# Fitting a helical minibinder to a Knr4/Smi1-like protein

The site on this Knr4/Smi1-like domain-containing protein from Nostocales poses a problem of mixed chemistry. Acidic and basic side chains lie among hydrophobic ones and glycine-containing loops, so a binder must cover nonpolar surface without stranding charges. The starting binder has 68 residues and presents two helices. Nothing here is measured in the laboratory: structures and outcomes alike are computed predictions.

Target sequence: MTCYHQLLETIAQEHQKFQQSMQPPCNPQKLIQLKEKVENQLNCTLPDGYIEFLSITNGLDWNGLLIFASETIPIVGYTDRKIPGFVDMNLLYRENEDCLDLLFFGESGIDSYVYCISTKQYQILDRVSLDLTEIFDSFEMLIYQAFRSHL

Starting binder: RPRTRRYRILEARLEGQIEYLRAEIRELREEIEENRGDPAKYEELKEWLKRLERRLRRLERQYRRVRQ

Folding the sequences together gives this model.
């Protein structure tokens, strides 16, 4: 069991408290398609920890924290709000050469949550400057910190 | 002075997030007034409002950074 599951249950309880719903699990076929798109279009391997997260809930938009989904999809309960897709967002970020070495998982008001391909490090970056704030050994540790800082 | 495409995308995302959050705050303030007669609910909603207001200030600060 990863260290963030208990926090994710707390987040789900908060959604219910405010009559909102978590995104459903991403189905296995969509995860396979995502992995292939990332290999073909972003030229890298999608981290397994992020895949595991999507198998629990396909993206998150909660309390200012945004974690991208397997594809751009509607937020449950809304007709006009969407969670952006992982590949779509990374293609947009990579229009800037400085972001070619990064995989972006999401963002908050002040942070970007990324994997640095060359260093094999999970990182929190300043959302505007891309200055490094913190380093993690795994997606699970990165997302745990992201959840903690928004609870 | 010309902005990169990433900064233009970031600026647009921040504008949308700020606009949406301002609307949420307006709706929440109305809900708070509707619940003045329920002390537990009233206090719960006020705590939620403080969260939204903090998020808005953070977004507005980042928006100013991008536009400079």
């Amino acid at each position: 069991m990863t260290c963030y599951h208990q926090l994710l249950e707390t987040i789900a309880q908060e959604h219910q408290k405010f009559q909102q719903s978590m995104q459903p699990p991403c189905n296995p076929q969509k995860l396979i398609q995502l992995k292939e798109k990332v290999e073909n279009q972003l030229n890298c391997t999608l981290p397994d920890g992020y895949i595991e997260f999507l198998s629990i809930t396909n993206g998150l938009d909660w309390n200012g924290l945004l974690i991208f989904a397997s594809e751009t999809i509607p937020i449950v309960g809304y007709t006009d709000r969407k969670i952006p897709g992982f590949v779509d967002m990374n293609l947009l970020y990579r229009e800037n050469e400085d972001c070619l070495d990064l995989l972006f998982f999401g963002e908050s008001g002040i942070d970007s949550y990324v994997y640095c391909i060359s260093t094999k490090q999970y990182q929190i970056l300043d959302r505007v400057s891309l200055d490094l704030t913190e380093i993690f050994d795994s997606f699970e540790m990165l997302i745990y910190q992201a959840f903690r800082s928004h609870l | 002075r010309p902005r990169t495409r990433r900064y233009r995308i970031l600026e647009a995302r921040l504008e949308g997030q700020i606009e949406y959050l301002r609307a949420e705050i307006r709706e929440l303030r109305e809900e708070i007034e509707e619940n003045r007669g329920d002390p537990a609910k009233y206090e719960e909603l006020k705590e939620w409002l403080k969260r939204l207001e903090r998020r808005l200030r953070r977004l507005e600060r980042q928006y100013r950074r991008v536009r400079q």

Each mutant is made from the best design so far and compared with it. All edits are in the binder.

## 1. R13->H

R13, in helix 1, lies against target M89 and forms a salt bridge with target E107, despite the like charge of target R127 nearby. With histidine here, predicted binding is far weaker, and no reliable pose emerges. The shorter, mostly neutral side chain probably cannot replace the ion pair.

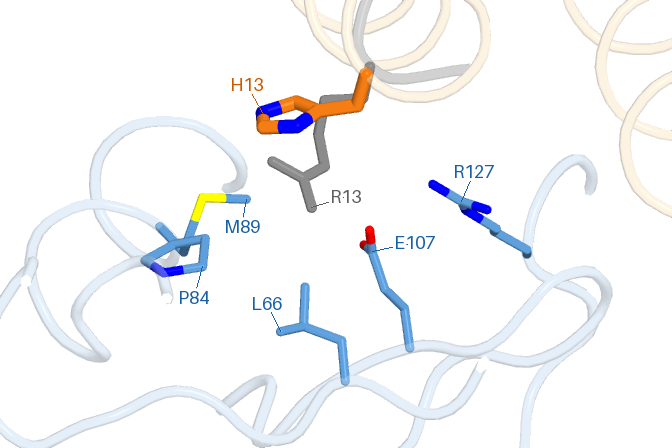
R13->H overlaid on the earlier pose near target M89, E107 and R127, with the old side chain gray, the new one orange and target residues blue. These views use one predicted model apiece and draw its polar contacts as dashes; only those that persist from model to model count as bonds in the text.

## 2. L10->E, R55->Q, R65->I

L10 rests on target R127 and V128. In helix 2, R55 meets target N63 and G64, while R65 pairs with target D126 and touches V128. The mutant ranks far lower and cannot be placed with confidence. Putting a carboxylate against valine and removing a salt bridge are both plausible costs, but neither is isolated.

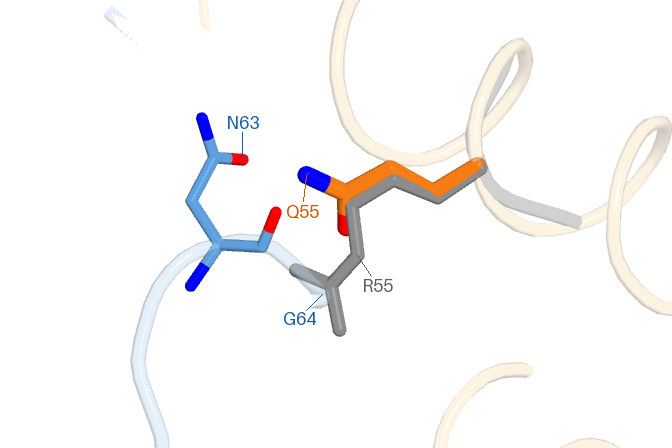
R55->Q overlaid on the earlier pose beside target N63 and G64.

## 3. R5->K, R61->H

R5 forms a salt bridge with target E95, whereas R61 has no steady partner on the target. The modelled interface improves, and both edits are carried forward. K5 keeps the same bridge and H61 still makes no steady contact, so the contacts do not explain the gain.

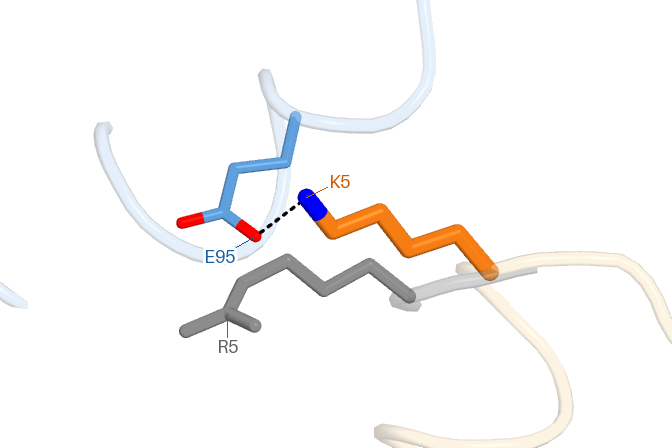
R5->K beside target E95.

## 4. I9->Y, R13->I, Q62->Y

I9 contacts target L92, R13 bridges to target E107, and Q62 lies on target I110 and V128. The modelled interface deteriorates sharply, leaving no dependable pose. Losing arginine 13 may be enough, as mutant 1 suggests, although either tyrosine could also crowd the interface.

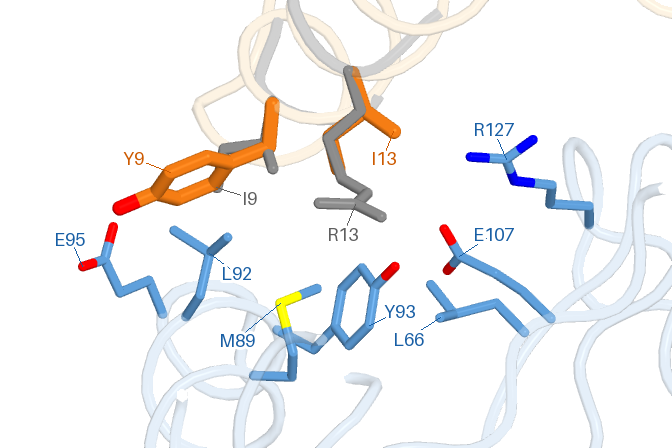
R13->I and I9->Y overlaid on the earlier pose near target M89, L92, Y93 and E107.

## 5. L14->K, R51->Q, L59->Q

L14 leans on target R127, and L59 grazes target G109 and R127. R51 pairs with target E14 and hydrogen-bonds to target N63. This combination is expected to reduce affinity greatly, and its placement is uncertain. Lysine may be repelled by R127, while making both leucines polar could loosen the packing between the binder's helices.

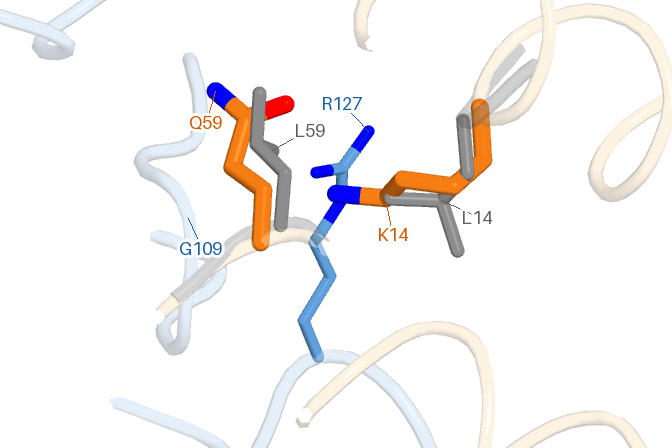
L59->Q and L14->K overlaid on the earlier pose near target G109 and R127.

## 6. Y7->F, L14->R, V66->M

Y7 and V66 both contact target V128, and L14 sits against target R127. Predicted binding is much weaker, with no credible pose. A positive charge again replaces a leucine beside R127, which suggests repulsion, though the other edits may contribute.

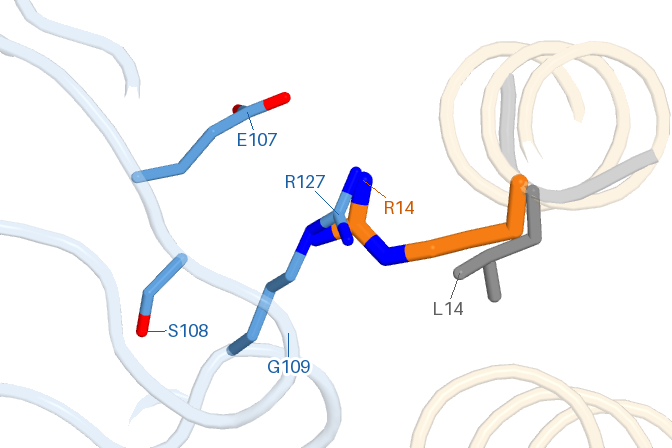
L14->R overlaid on the earlier pose near target E107, S108, G109 and R127.

## 7. L14->V, Q17->K, E44->Q

Besides L14's contact with target R127, these edits involve Q17's hydrogen bonds to target E107 and R127, and E44's salt bridge with target K17. The mutant ranks much lower and finds no settled pose. Valine may be too short to replace leucine, and the new lysine would bring positive charge toward R127; their effects cannot be separated from the lost bridge.

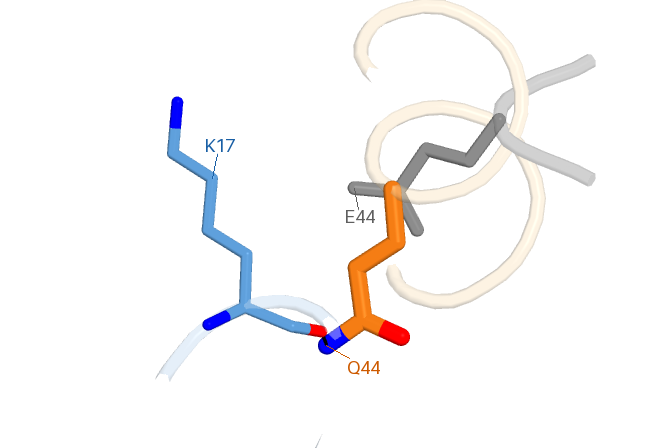
E44->Q beside target K17.

## 8. K5->W, R51->Q

K5 pairs with target E95, and R51 engages target E14 and N63. Together the edits are expected to reduce affinity severely, and no trustworthy pose remains. Tryptophan may be too bulky, or glutamine may remove R51's salt bridge without offering anything in return.

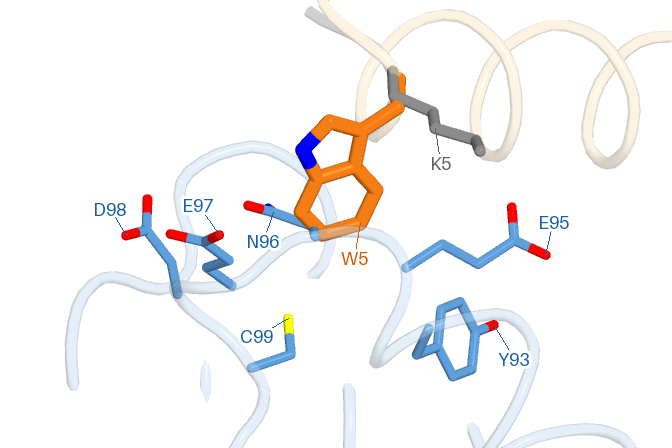
K5->W overlaid on the earlier pose near target Y93, E95, N96 and D98.

## 9. R6->Y

R6 lies against target N96 and L130 and hydrogen-bonds to the backbone of target R127 and V128. With this single edit the modelled interface improves greatly, and Y6 is carried forward. Tyrosine keeps the N96 and L130 contacts and the bond to R127's backbone, and adds target Y93. Binder R58 also gains contact with target G109 and I110. The ring probably fills this partly nonpolar site better than arginine while still offering a hydrogen-bond donor.

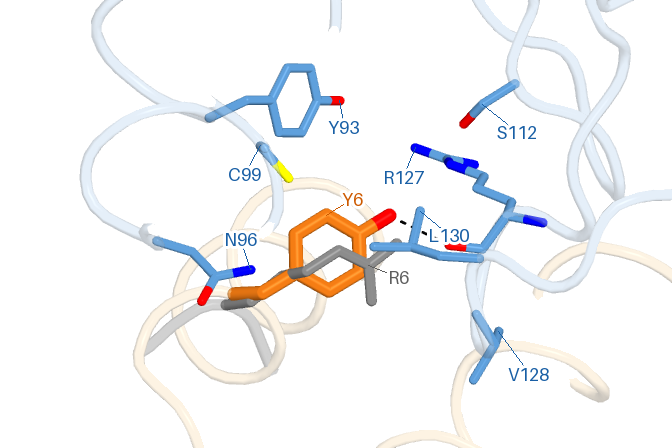
R6->Y among target Y93, N96, R127, V128 and L130.

## 10. K5->Y, Y7->N, R51->L

K5 touches target E95, Y7 touches target V128, and R51 still engages target E14 and N63. Predicted binding is far weaker, and the pose is unreliable. As in mutant 8, an aromatic residue at position 5 accompanies a shorter, uncharged one at 51, so either could be responsible, as could the loss of Y7's ring.

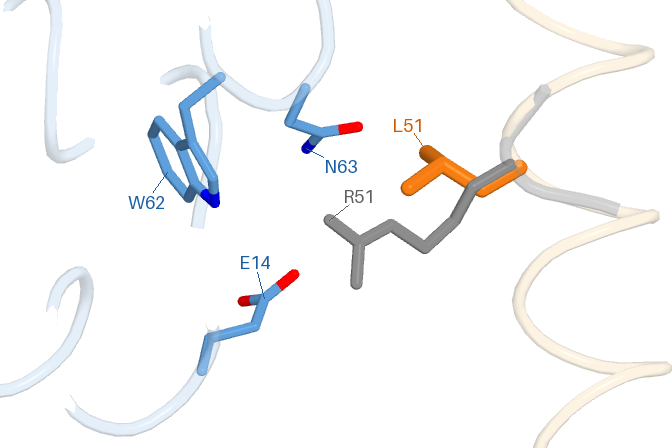
R51->L overlaid on the earlier pose near target E14, W62 and N63.

## 11. Y20->R, E44->D

Y20 rests on target R81, while E44 pairs with target K17 and touches target F18. The ranking is essentially unchanged, and the edits are not kept. R20 has no steady contact, and D44 touches K17 without a salt bridge. Binder E24 and E47 now pair with target R81 and K17, respectively, which may offset the losses.

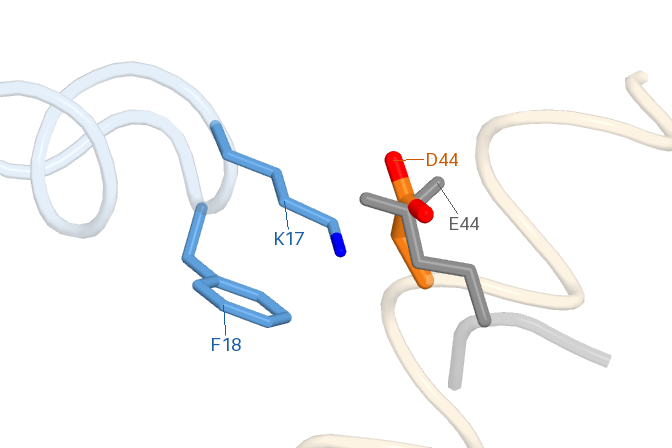
E44->D near target K17 and F18.

## 12. R51->M, R55->Q, Q62->S

Along helix 2, R51 engages target E14 and N63, R55 lies on target N63 and G64, and Q62 on target I110 and V128. The set is expected to enhance affinity, and all three edits are carried forward.

M51 trades the salt bridge for packing against target F18, W62 and N63. Q55 hydrogen-bonds to N63 and G64's backbone, and S62 to the backbone of target G109, which binder L59 now contacts more fully. Flexible methionine plausibly suits the aromatic patch, and shorter polar side chains the exposed backbone, but no edit can be credited alone. R55->Q also appeared in mutant 2, shifting suspicion there toward its companions.

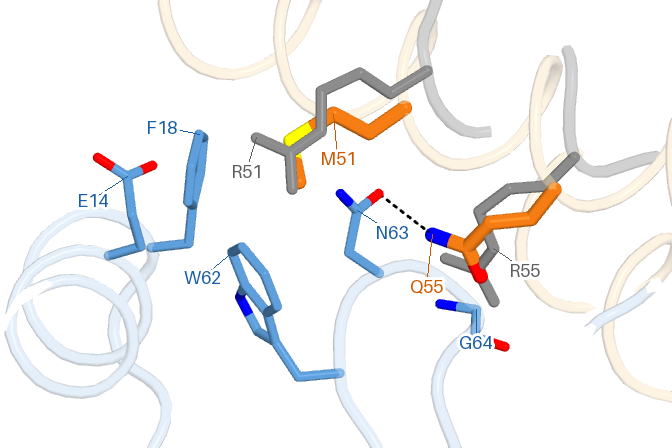
R51->M and R55->Q near target E14, F18, W62, N63 and G64.

## 13. Y7->Q, E44->I, R65->K

Y7 now only brushes target V128, E44 touches target F18, and R65 pairs with target D126 while contacting V128. Predicted binding stays about the same, so the best design so far stands. Each replacement preserves these contacts, including the salt bridge. Positions 7 and 44 appear permissive here, and lysine seems an adequate cation at 65.

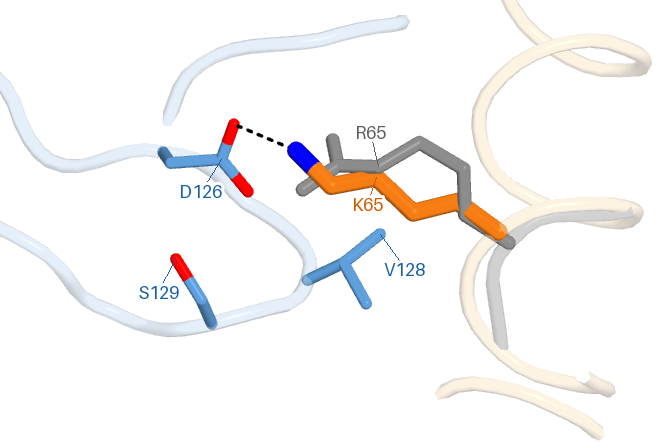
R65->K near target D126, V128 and S129.

## 14. Y7->L, Q17->Y, S62->L

Y7 grazes target V128, Q17 hydrogen-bonds to target E107 and R127, and S62 to the backbone of target G109. The modelled interface deteriorates badly, with no convincing pose. Since position 7 tolerates glutamine, the likelier causes are the bulky replacements for two hydrogen-bonding residues.

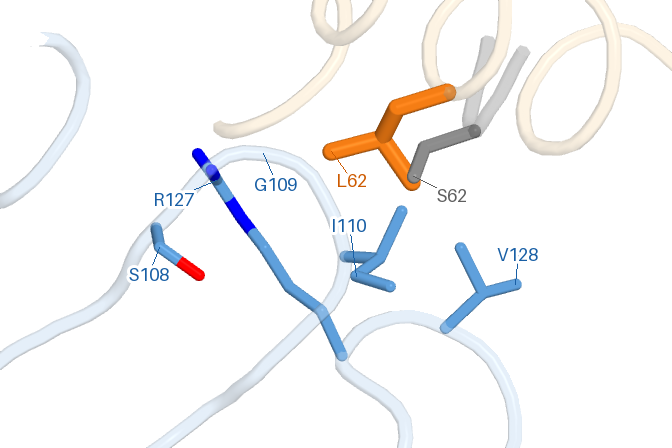
S62->L overlaid on the earlier pose near target G109, I110 and V128.

## 15. R13->H, Q55->E

R13 bridges to target E107 and touches M89, while Q55 hydrogen-bonds to target N63 and G64. The mutant ranks lower and is set aside. It retains a pose, in which H13 still meets M89 but makes only a hydrogen bond to E107. E55 loses glutamine's hydrogen bonds and approaches the like charge of target D61. Both changes look unfavorable; the improved contacts elsewhere may explain why histidine no longer costs the pose as in mutant 1.

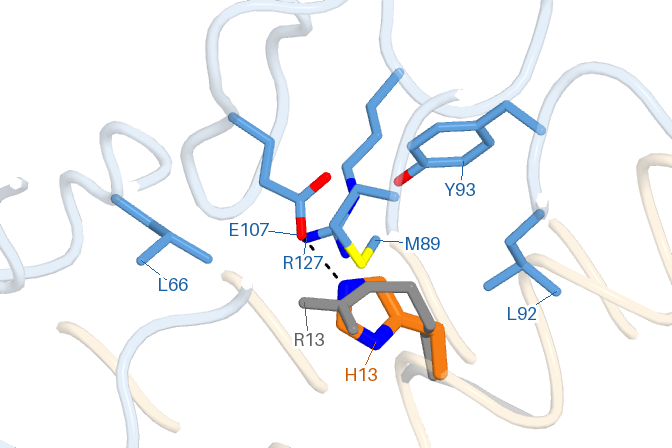
R13->H near target M89, E107 and R127.

## 16. R3->L, I9->M

R3, in the loop before helix 1, pairs with target D98, hydrogen-bonds to target S129's backbone and touches target L130. I9 lies on target L92 and Y93. Little change in affinity is expected, and neither edit is adopted. L3 merely touches D98, while M9 keeps both hydrophobic contacts. The loop's polar interactions may contribute little, perhaps because they are exposed to water.

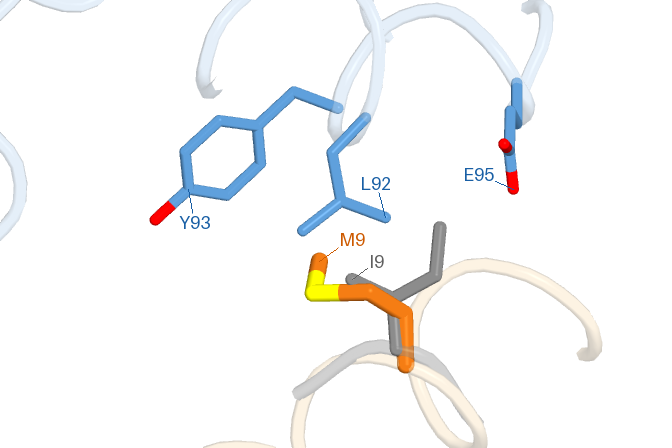
I9->M near target L92, Y93 and E95.

## 17. K41->Q

K41, in helix 2, makes only glancing contact with target Q19. The mutant ranks about level with the best design so far, which is retained. Q41 is equally peripheral, so the charge here probably matters little.

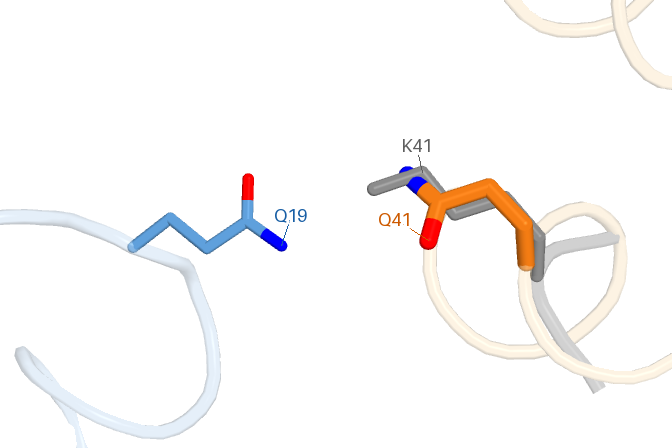
K41->Q beside target Q19.

## 18. K5->V

K5 now lies against target E95 and N96 without a salt bridge. Predicted binding scarcely changes, and lysine stays. Valine touches the same residues, although some helix 2 contacts shift around target K17 and F18. Position 5 therefore seems not to need a charge in this design.

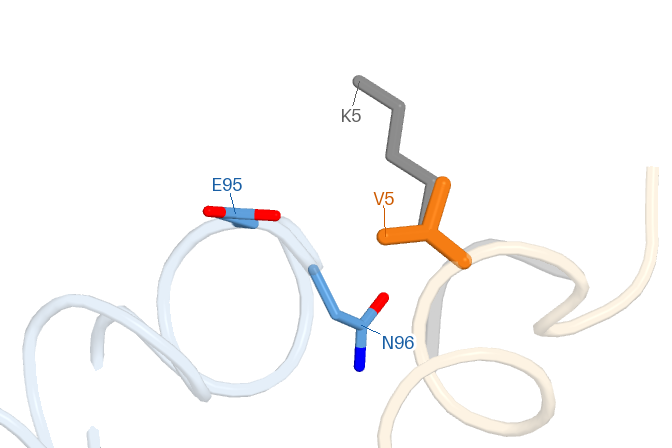
K5->V beside target E95 and N96.

## What the predictions favor

The overall best is mutant 12, which carries R5->K, R6->Y, R51->M, R55->Q, Q62->S and R61->H. It ranks far higher than the start and has a confidently modelled interface.

Final binder: RPRTKYYRILEARLEGQIEYLRAEIRELREEIEENRGDPAKYEELKEWLKMLERQLRRLEHSYRRVRQ

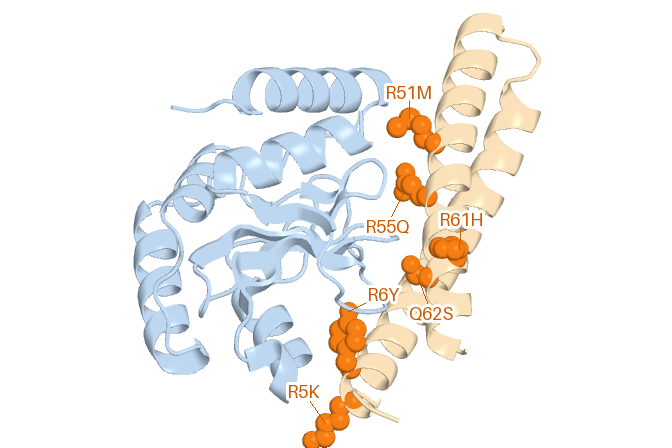
The final complex, with the target pale blue, the binder pale orange and side chains that differ from the start as orange spheres.

On helix 1, the best-supported preferences are tyrosine at 6, between target Y93, N96 and L130, and arginine at 13, paired with target E107; single edits test both. Grouped edits suggest keeping an aliphatic residue at 9, leucines at 10 and 14 against target R127, and glutamine at 17 to link target E107 and R127.

On helix 2, the predictions favor a combination of methionine at 51 against target F18 and W62, glutamine at 55 for target N63 and G64, and serine at 62 for target G109's backbone. Arginine or lysine at 65 can pair with target D126. Positions 3, 5, 7, 20, 41 and 44 each accept at least one substitution with little predicted effect.

The clearest thing to avoid is losing arginine 13. Less certainly, because these edits never occur alone, the predictions disfavor new positive charge beside target R127, acidic residues at 10 or 55, aromatics at 5, and bulky side chains at 17 or 62.